# Minibinder substitutions against tRNA pseudouridine synthase A

The starting design is a 64-residue helical minibinder that rests mainly through its third helix on tRNA pseudouridine synthase A from the Cyanobacteriota/Melainabacteria group.

Target sequence: MEIVRNIKLTLAYDGTNFCGFELQPHKRSIRGEIEKALFKVFRTHPKIINASRTDAGVHALSQVINFKLKSSIPTSKIAKALNSCLPEEIRVIKAQEQAQGFHARYSPKTKQYEYLIFNGQNLPPFYRKLVWQVKPKLDLAAMRKAAKILQGKHDFSSFCASGSDDKNFVRTMHKISIRKRNINIWDSCQLSTVGCKFEGNGFLYKMVRNMVGTLVEVGLGKRKPRDVKQILYAKDRKKAGRTAPAQGLCLINVNY

Starting binder: MRELLRRVQRAIDAEDRAESERLLRQAYRLERENPENQSRGLTSGLRGLAIQYLAMWSEQDERQ

Modelled complex:
């Protein structure tokens, strides 16, 4: 009666002091810490499949992984067992047993990222690793007009950083919303925080951060909203804005 | 501050949202008022717990 179980973990992490999700030689990664915890608890080295690779310094509320497990441990005990072995920056929020065909990378329908901008002068110190401070006032209406142009199915190569292995740059941005955010437990300056939320079928290397950098240039009046259309058609990363800092970005949802 | 962070973790593990929020607000206030905590790496621990809190409960708030 020992069957192979397909275990899905929902993970949250503070990415600040990690080299990203993926293993890199001689560097601390999210995957590396998860592998250590799985070995300590289960004495096994299963193949971990992850929904998304997050860059160095990028956070997650809802990263998803799956792996195969030959253990009779009740599913309700898996999260607690792993959390006892994980550093405080990483937490298993939920563990679920899934059908054998569930694949964290290929089963998602959509993913959501949110990028947080603190638009103001007096950034509380706690936020320095959670937001990008942009001191001049942003024209949110102009940014929303530009975001509307980025919605839909496009070749997004202008927003793909160099060094990507991707050969297909077409992605679908289902929704891009830009709104003031209130994160109630820390945001004493509610009107100063702006959230840029991106829902799509997939994302190219540093794509969200490159789009945010471009949207902020629009918000600062350095580009007109319609210039974004020319950037898309240029298919040239050099036409888009700077790469926004990693610390403002968070993987907030993976829809299956 | 470190003991307070352990209490936050226990409240999150117990799925006690109200206690988690109360303790996180207390920890945030102390972190802001005491720069020594920032230099001792306690801000990293607080940030991690904040992210855990958001992961547990932010989807419920957004659906309201």
């Amino acid at each position: 009666m020992e069957i192979v179980r397909n275990i899905k973990l929902t993970l949250a992490y503070d990415g600040t002091n990690f080299c990203g999700f993926e293993l890199q030689p001689h560097k601390r990664s999210i995957r590396g810490e998860i592998e250590k915890a799985l070995f300590k608890v289960f004495r096994t080295h299963p193949k971990i499949i992850n929904a998304s690779r997050t860059d160095a310094g990028v956070h997650a509320l809802s990263q998803v992984i799956n792996f195969k497990l030959k253990s009779s441990i009740p599913t309700s005990k898996i999260a607690k067992a792993l959390n006892s072995c994980l550093p405080e920056e990483i937490r298993v929020i939920k563990a679920q047993e899934q059908a054998q065909g569930f694949h964290a990378r290929y089963s998602p329908k959509t993913k959501q990222y949110e990028y947080l901008i603190f638009n103001g002068q007096n950034l509380p110190p706690f936020y320095r690793k959670l937001v990008w401070q942009v001191k001049p006032k942003l024209d949110l209406a102009a940014m929303r007009k530009a975001a509307k142009i980025l919605q839909g199915k496009h070749d997004f190569s202008s927003f793909c950083a160099s060094g990507s292995d991707d050969k297909n740059f077409v992605r679908t941005m289902h929704k891009i919303s830009i709104r003031k955010r209130n994160i109630n437990i820390w945001d004493s300056c509610q009107l100063s925080t702006v959230g840029c939320k991106f829902e799509g079928n997939g994302f190219l290397y540093k794509m969200v951060r490159n789009m945010v950098g471009t949207l902020v240039e629009v918000g600062l009046g350095k580009r007109k909203p319609r210039d974004v259309k020319q950037i898309l058609y240029a298919k040239d990363r050099k036409k888009a804005g700077r790469t926004a800092p990693a610390q403002g970005l968070c993987l907030i949802n993976v829809n299956y | 501050m470190r003991e307070l962070l352990r209490r936050v973790q226990r409240a999150i593990d117990a799925e006690d949202r109200a206690e988690s929020e109360r303790l996180l607000r207390q920890a945030y206030r102390l972190e802001r008022e005491n720069p020594e905590n920032q230099s001792r790496g306690l801000t990293s621990g607080l940030r991690g717990l904040a992210i855990q809190y958001l992961a547990m409960w932010s989807e419920q708030d957004e659906r309201q």

Binder R47 forms a salt bridge with target D14, while binder I51, L54 and A55 cover a largely nonpolar patch around target H59, L61 and I93. Binder Y28, L46, A50 and Y53 meet a second patch, formed by target F126, I185 and W186.

All structures and binding effects here are computed, not measured. Each mutant is compared with the parent sequence, meaning the best design up to that point.

## 1. A55L+E59D

Predicted affinity falls sharply with A55L+E59D. Binder A55 sits against target L61 and I93, while E59 only grazes target N253. The mutant has no reliable pose. Leucine may crowd the alanine's site, although the two substitutions are not separated.

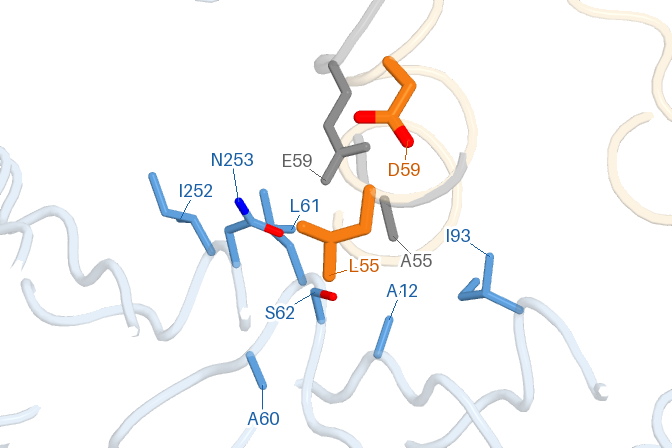
A55L+E59D overlaid on the parent's pose near target L61, I93 and N253, with old side chains gray, new ones orange and target residues blue. The close-ups each come from a single predicted structure, whose polar contacts are dashed; the description keeps to bonds found in a majority of the models.

## 2. Q52R

Q52R causes a large fall in predicted affinity. The binder's glutamine lies against target R91, so arginine plausibly brings two positive charges together. The mutant cannot be placed firmly enough to confirm this.

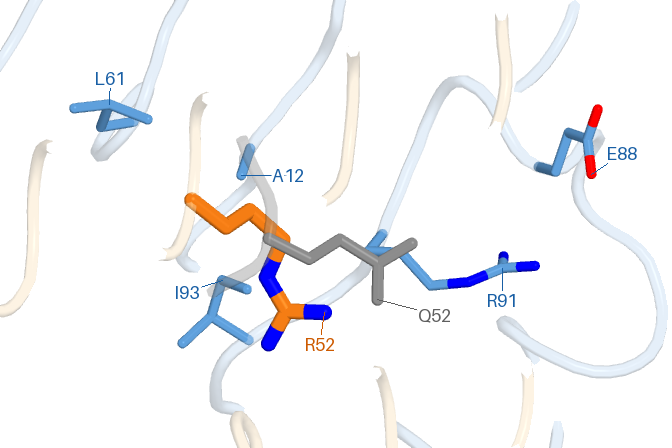
Q52R beside target L61, E88 and R91.

## 3. E31R+L46F

With E31R+L46F, predicted affinity falls steeply. Binder L46 rests on target F126, which E31 just brushes. The mutant's placement is uncertain, and either the bulkier ring or the reversed charge could be responsible.

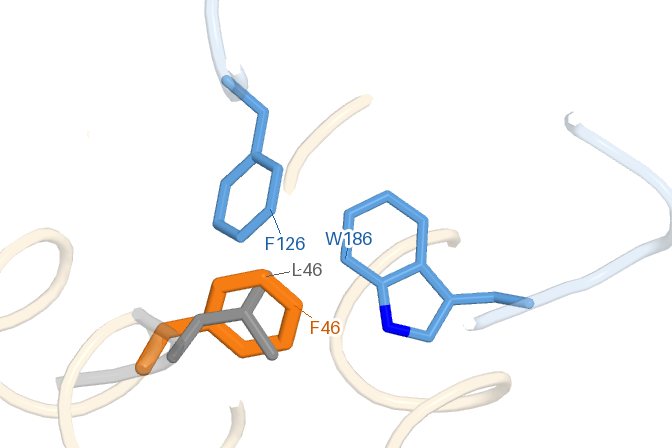
L46F with target F126 and W186.

## 4. L46W

Predicted affinity falls far below the parent's with L46W. The binder's leucine contacts target F126, whereas the tryptophan mutant finds no dependable pose. Despite its aromatic neighbor, this position seems to lack room for a large ring.

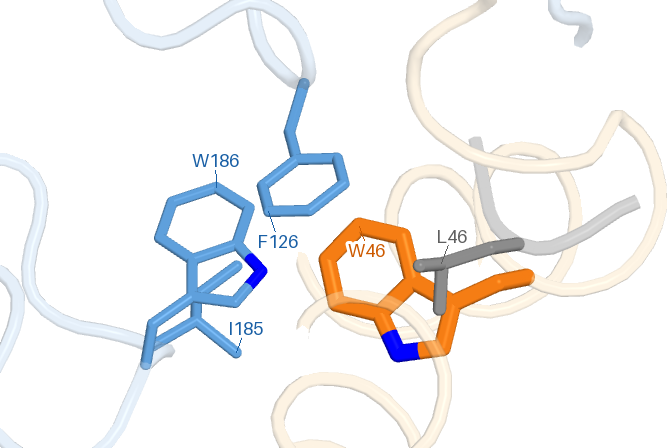
L46W near target F126, I185 and W186.

## 5. R47S

R47S brings a steep fall in predicted affinity. Binder R47 pairs with target D14, hydrogen-bonds to T16 and lies against K129 and L130. Serine is probably too short to span this site, and the mutant's pose is unresolved.

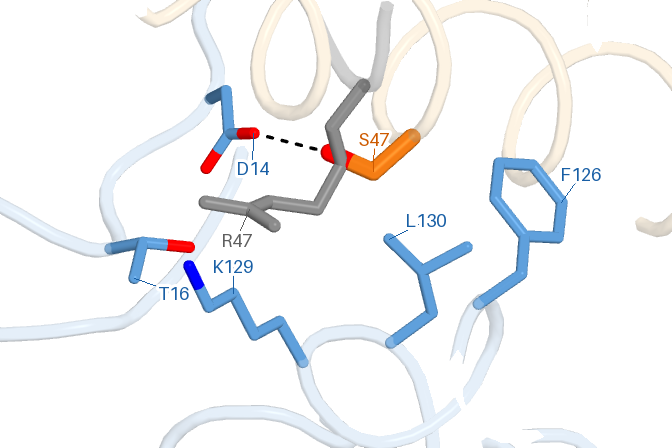
R47S among target D14, T16, K129 and L130.

## 6. A55R

Predicted affinity falls heavily with A55R. No convincing pose replaces the alanine's fit against target L61 and I93. As with leucine, size is a likely problem, here compounded by a charge in nonpolar surroundings.

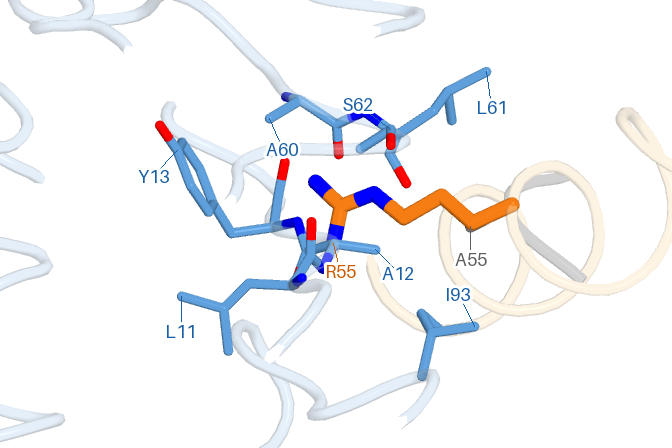
A55R overlaid on the parent's pose near target A12, L61 and I93.

## 7. G45I

For G45I, predicted affinity falls sharply. Binder G45 scarcely reaches target E88, and the mutant has no trustworthy placement. A bulky hydrocarbon may sit poorly beside that acidic loop residue.

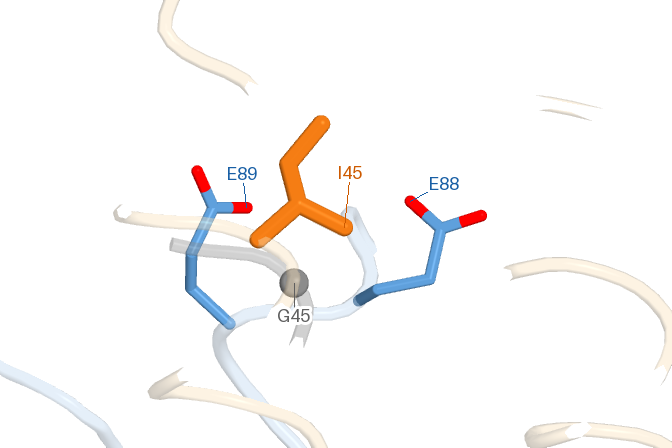
G45I beside target E88 and E89.

## 8. Q38M+Q52M

Q38M+Q52M makes predicted affinity fall a long way. Binder Q38, in a loop, skims target P125, while Q52 contacts target R91. The mutant's contacts are uncertain. Both replacements of Q52 fare badly, suggesting that glutamine suits the site, but Q38M may contribute.

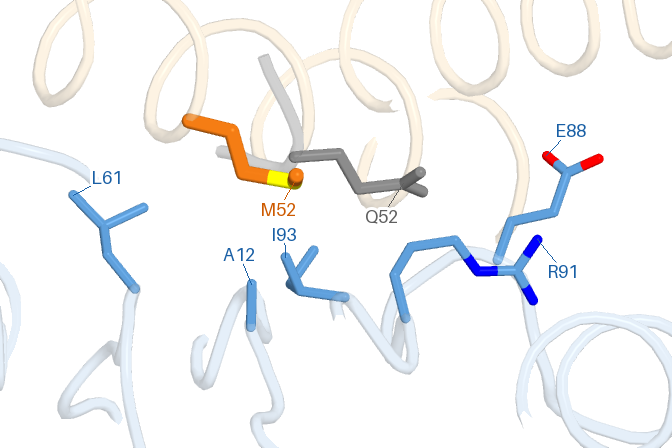
Q52M near target L61, R91 and I93.

## 9. E31W+A50V

Predicted affinity rises strongly with E31W+A50V, and both substitutions enter the parent sequence. On helix 2, binder W31 covers target P125 and F126, where glutamate made little contact. Binder V50 keeps alanine's contact with target W186 and adds F126 and I185, while binder Y28 gains target C189. Fuller burial of this hydrophobic patch probably explains the pair's effect.

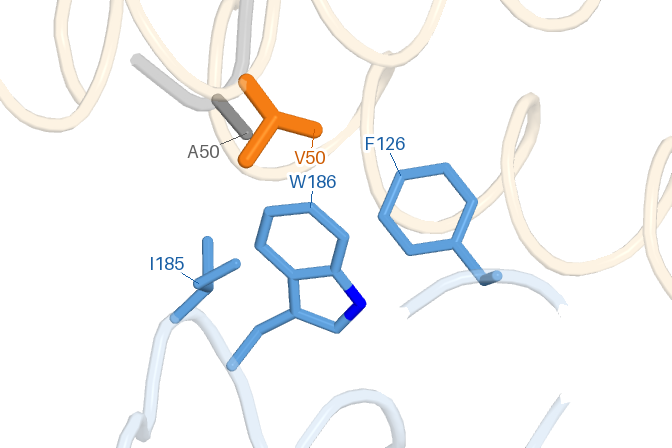
A50V with target F126, I185 and W186.

## 10. G48I+L54I

With G48I+L54I, predicted affinity rises, and both are kept. Binder I48 lies against target A12 and Y13, whereas glycine merely brushed nearby acidic residues. Binder position 54 trades target I185, its partner in the parent, for L116 and I183.

The pose also shifts: binder L24 moves from target W186 to I185, binder R25 gains target N184 and I185, and binder I12 and D13 leave target R91. The benefit may reflect both local packing and this reseating.

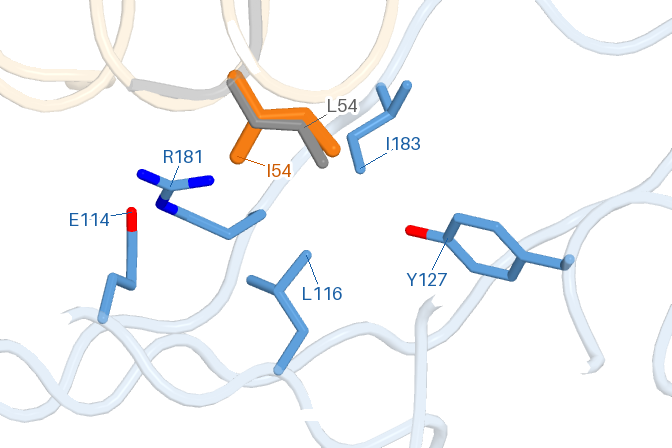
L54I near target L116 and I183, with the old binder overlaid on the new pose.

## 11. S44Y+S58I

S44Y+S58I produces a large fall in predicted affinity. Binder S44 hydrogen-bonds to target D14, and S58 to target R181 and K197. Tyrosine bonds to target N17 instead, and isoleucine offers only packing against target E114 and R181. Binder R47 also loses its bond to target T16. These polar losses appear to outweigh new contacts made by binder Q9 and W57.

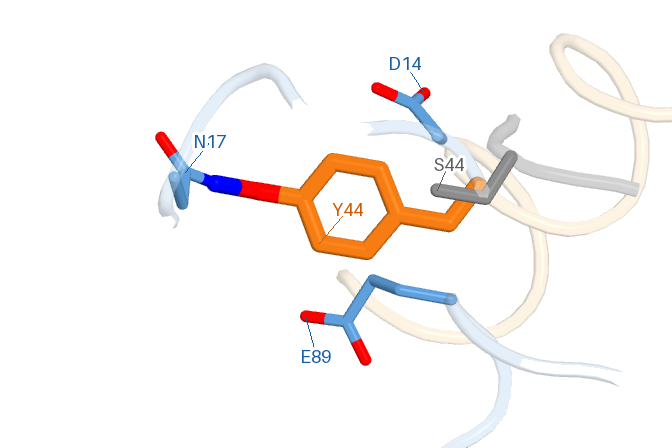
S44Y among target D14, N17 and E89.

## 12. I51L

Predicted affinity rises with I51L, which joins the parent sequence. Both side chains touch target H59, L61 and L130, and leucine gives up C250. The contacts alone do not explain the gain, though leucine generally suits a helix better than β-branched isoleucine.

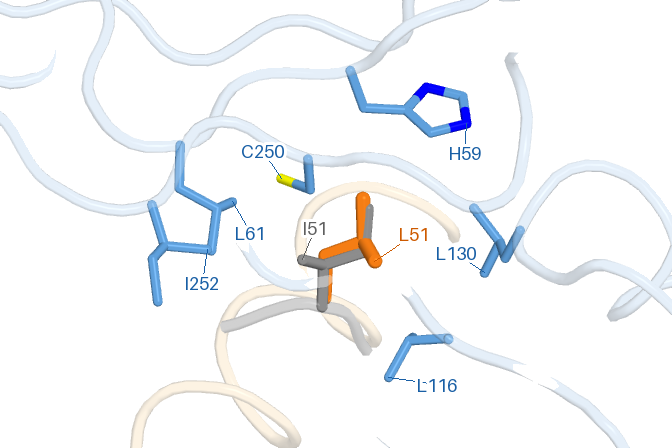
I51L with target H59, L61, L130 and C250.

## 13. R40M+Q64M

R40M+Q64M leaves predicted affinity about level and is not kept. Binder M40 still touches target E89 but loses arginine's salt bridge to it. It also removes a positive charge near target R28, so the effects may cancel. Binder position 64 hardly engages the target in either form.

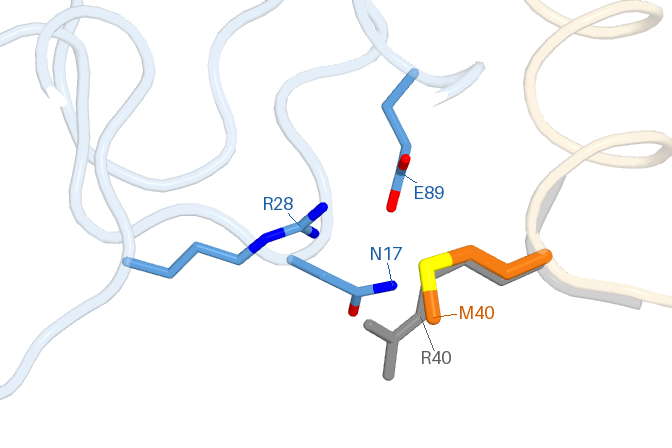
R40M near target N17, R28 and E89.

## 14. L46V+L49Y

Predicted affinity falls with L46V+L49Y. Binder V46 retains contact with target F126, and Y49 hydrogen-bonds to target R91, which leucine barely reached. However, binder I48 loses target A12, so the new bond may come at the expense of neighboring packing.

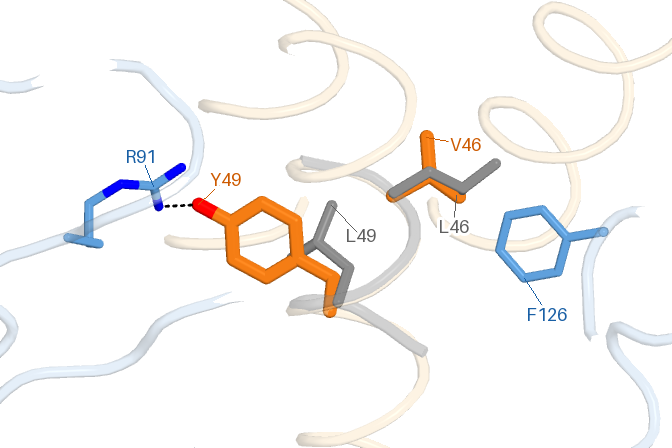
L46V+L49Y beside target R91 and F126.

## 15. R47H+S58F

Predicted affinity holds roughly steady with R47H+S58F, so the parent sequence stays. Histidine replaces the salt bridge to target D14 with a hydrogen bond, and bonds to the F126 backbone instead of T16. Binder F58 exchanges serine's bond to target K197 for broad packing that includes R179 and R181. Each substitution may be tolerated, or one may offset the other.

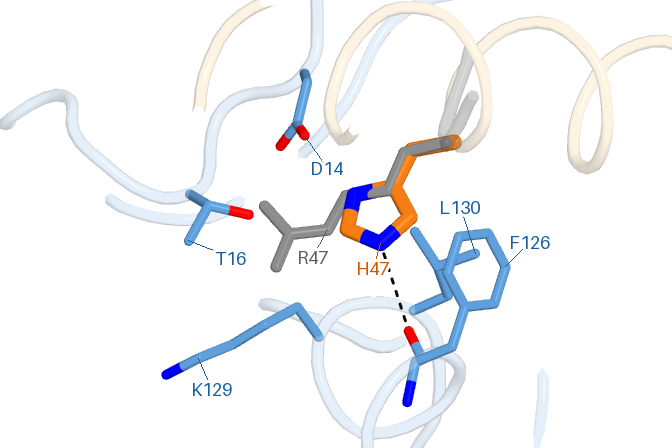
R47H among target D14, T16, F126 and L130.

## 16. G45T+W57T

With G45T+W57T, predicted affinity rises, and both are carried forward. Binder T45 lightly touches target E88, where the parent's glycine has no steady contact, and position 57 has none before or after. Binder S58 gains a hydrogen bond to target R181, but the contacts otherwise explain little. Being smaller and more polar than isoleucine, threonine may fit position 45 more easily.

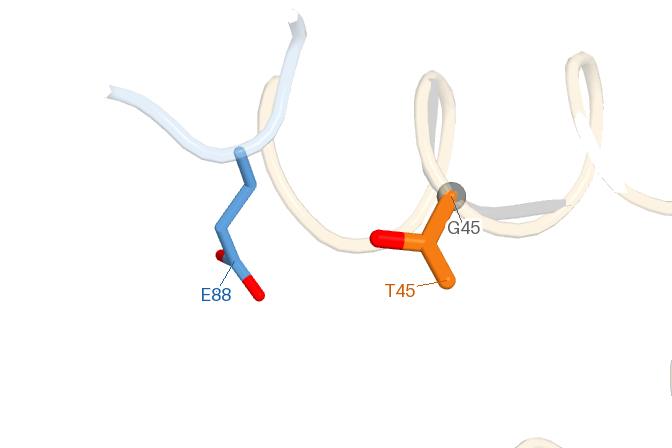
G45T beside target E88.

## 17. R32E+L46V

R32E+L46V barely changes predicted affinity and is not adopted. Binder position 32 loses its salt bridge to target D187, while valine preserves leucine's contact with target F126. The bridge therefore looks dispensable. The result also hints that L49Y drove the fall in mutant 14, although the parents differ.

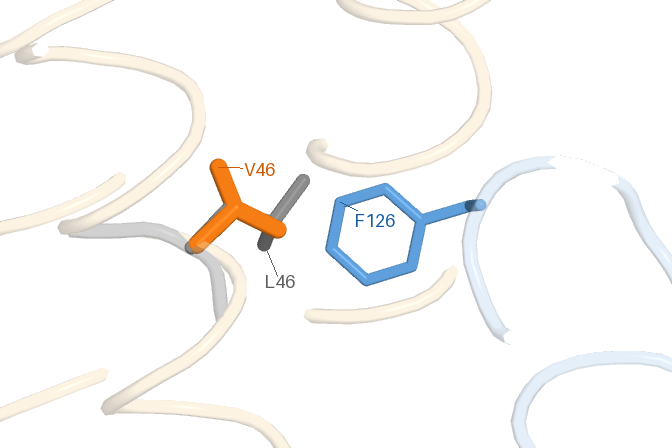
L46V beside target F126.

## The best design and what the target wants

Mutant 16 is the best overall, with predicted affinity far above the start. It carries E31W+G45T+G48I+A50V+I51L+L54I+W57T.

Final binder: MRELLRRVQRAIDAEDRAESERLLRQAYRLWRENPENQSRGLTSTLRILVLQYIAMTSEQDERQ

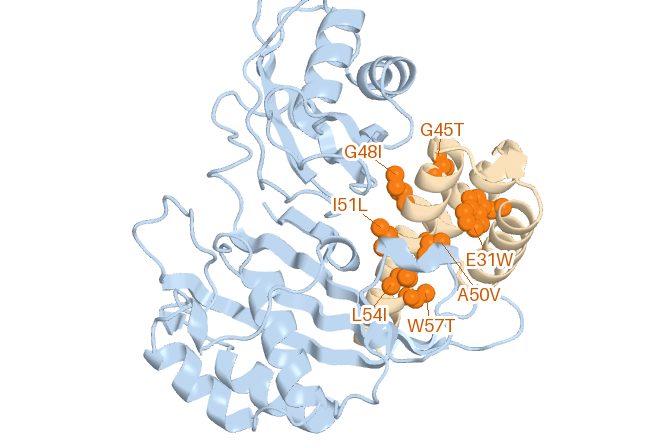
The final complex, with the target pale blue, the binder pale orange and side chains that differ from the start as orange spheres.

The predictions favor medium-sized aliphatic side chains along binder helix 3: I48 against target A12 and Y13, V50 against target F126, I185 and W186, L51 against target H59, L61 and L130, and I54 against target L116 and I183. From helix 2, aromatic Y28 and W31 add cover over target F126. Among the retained substitutions, only I51L is tested alone.

Around this core, the predictions favor polar partners: binder S44 and R47 for target D14, and binder S58 for target R181 and K197, although R47H+S58F is a comparable alternative. The salt bridges from binder R32 and R40 seem less important.

They also favor keeping binder position 55 small, 46 aliphatic and 52 as glutamine. Predicted affinity is poorer with isoleucine at 45, a large ring at 46, serine at 47, arginine at 52 or 55, or the S44Y+S58I pair.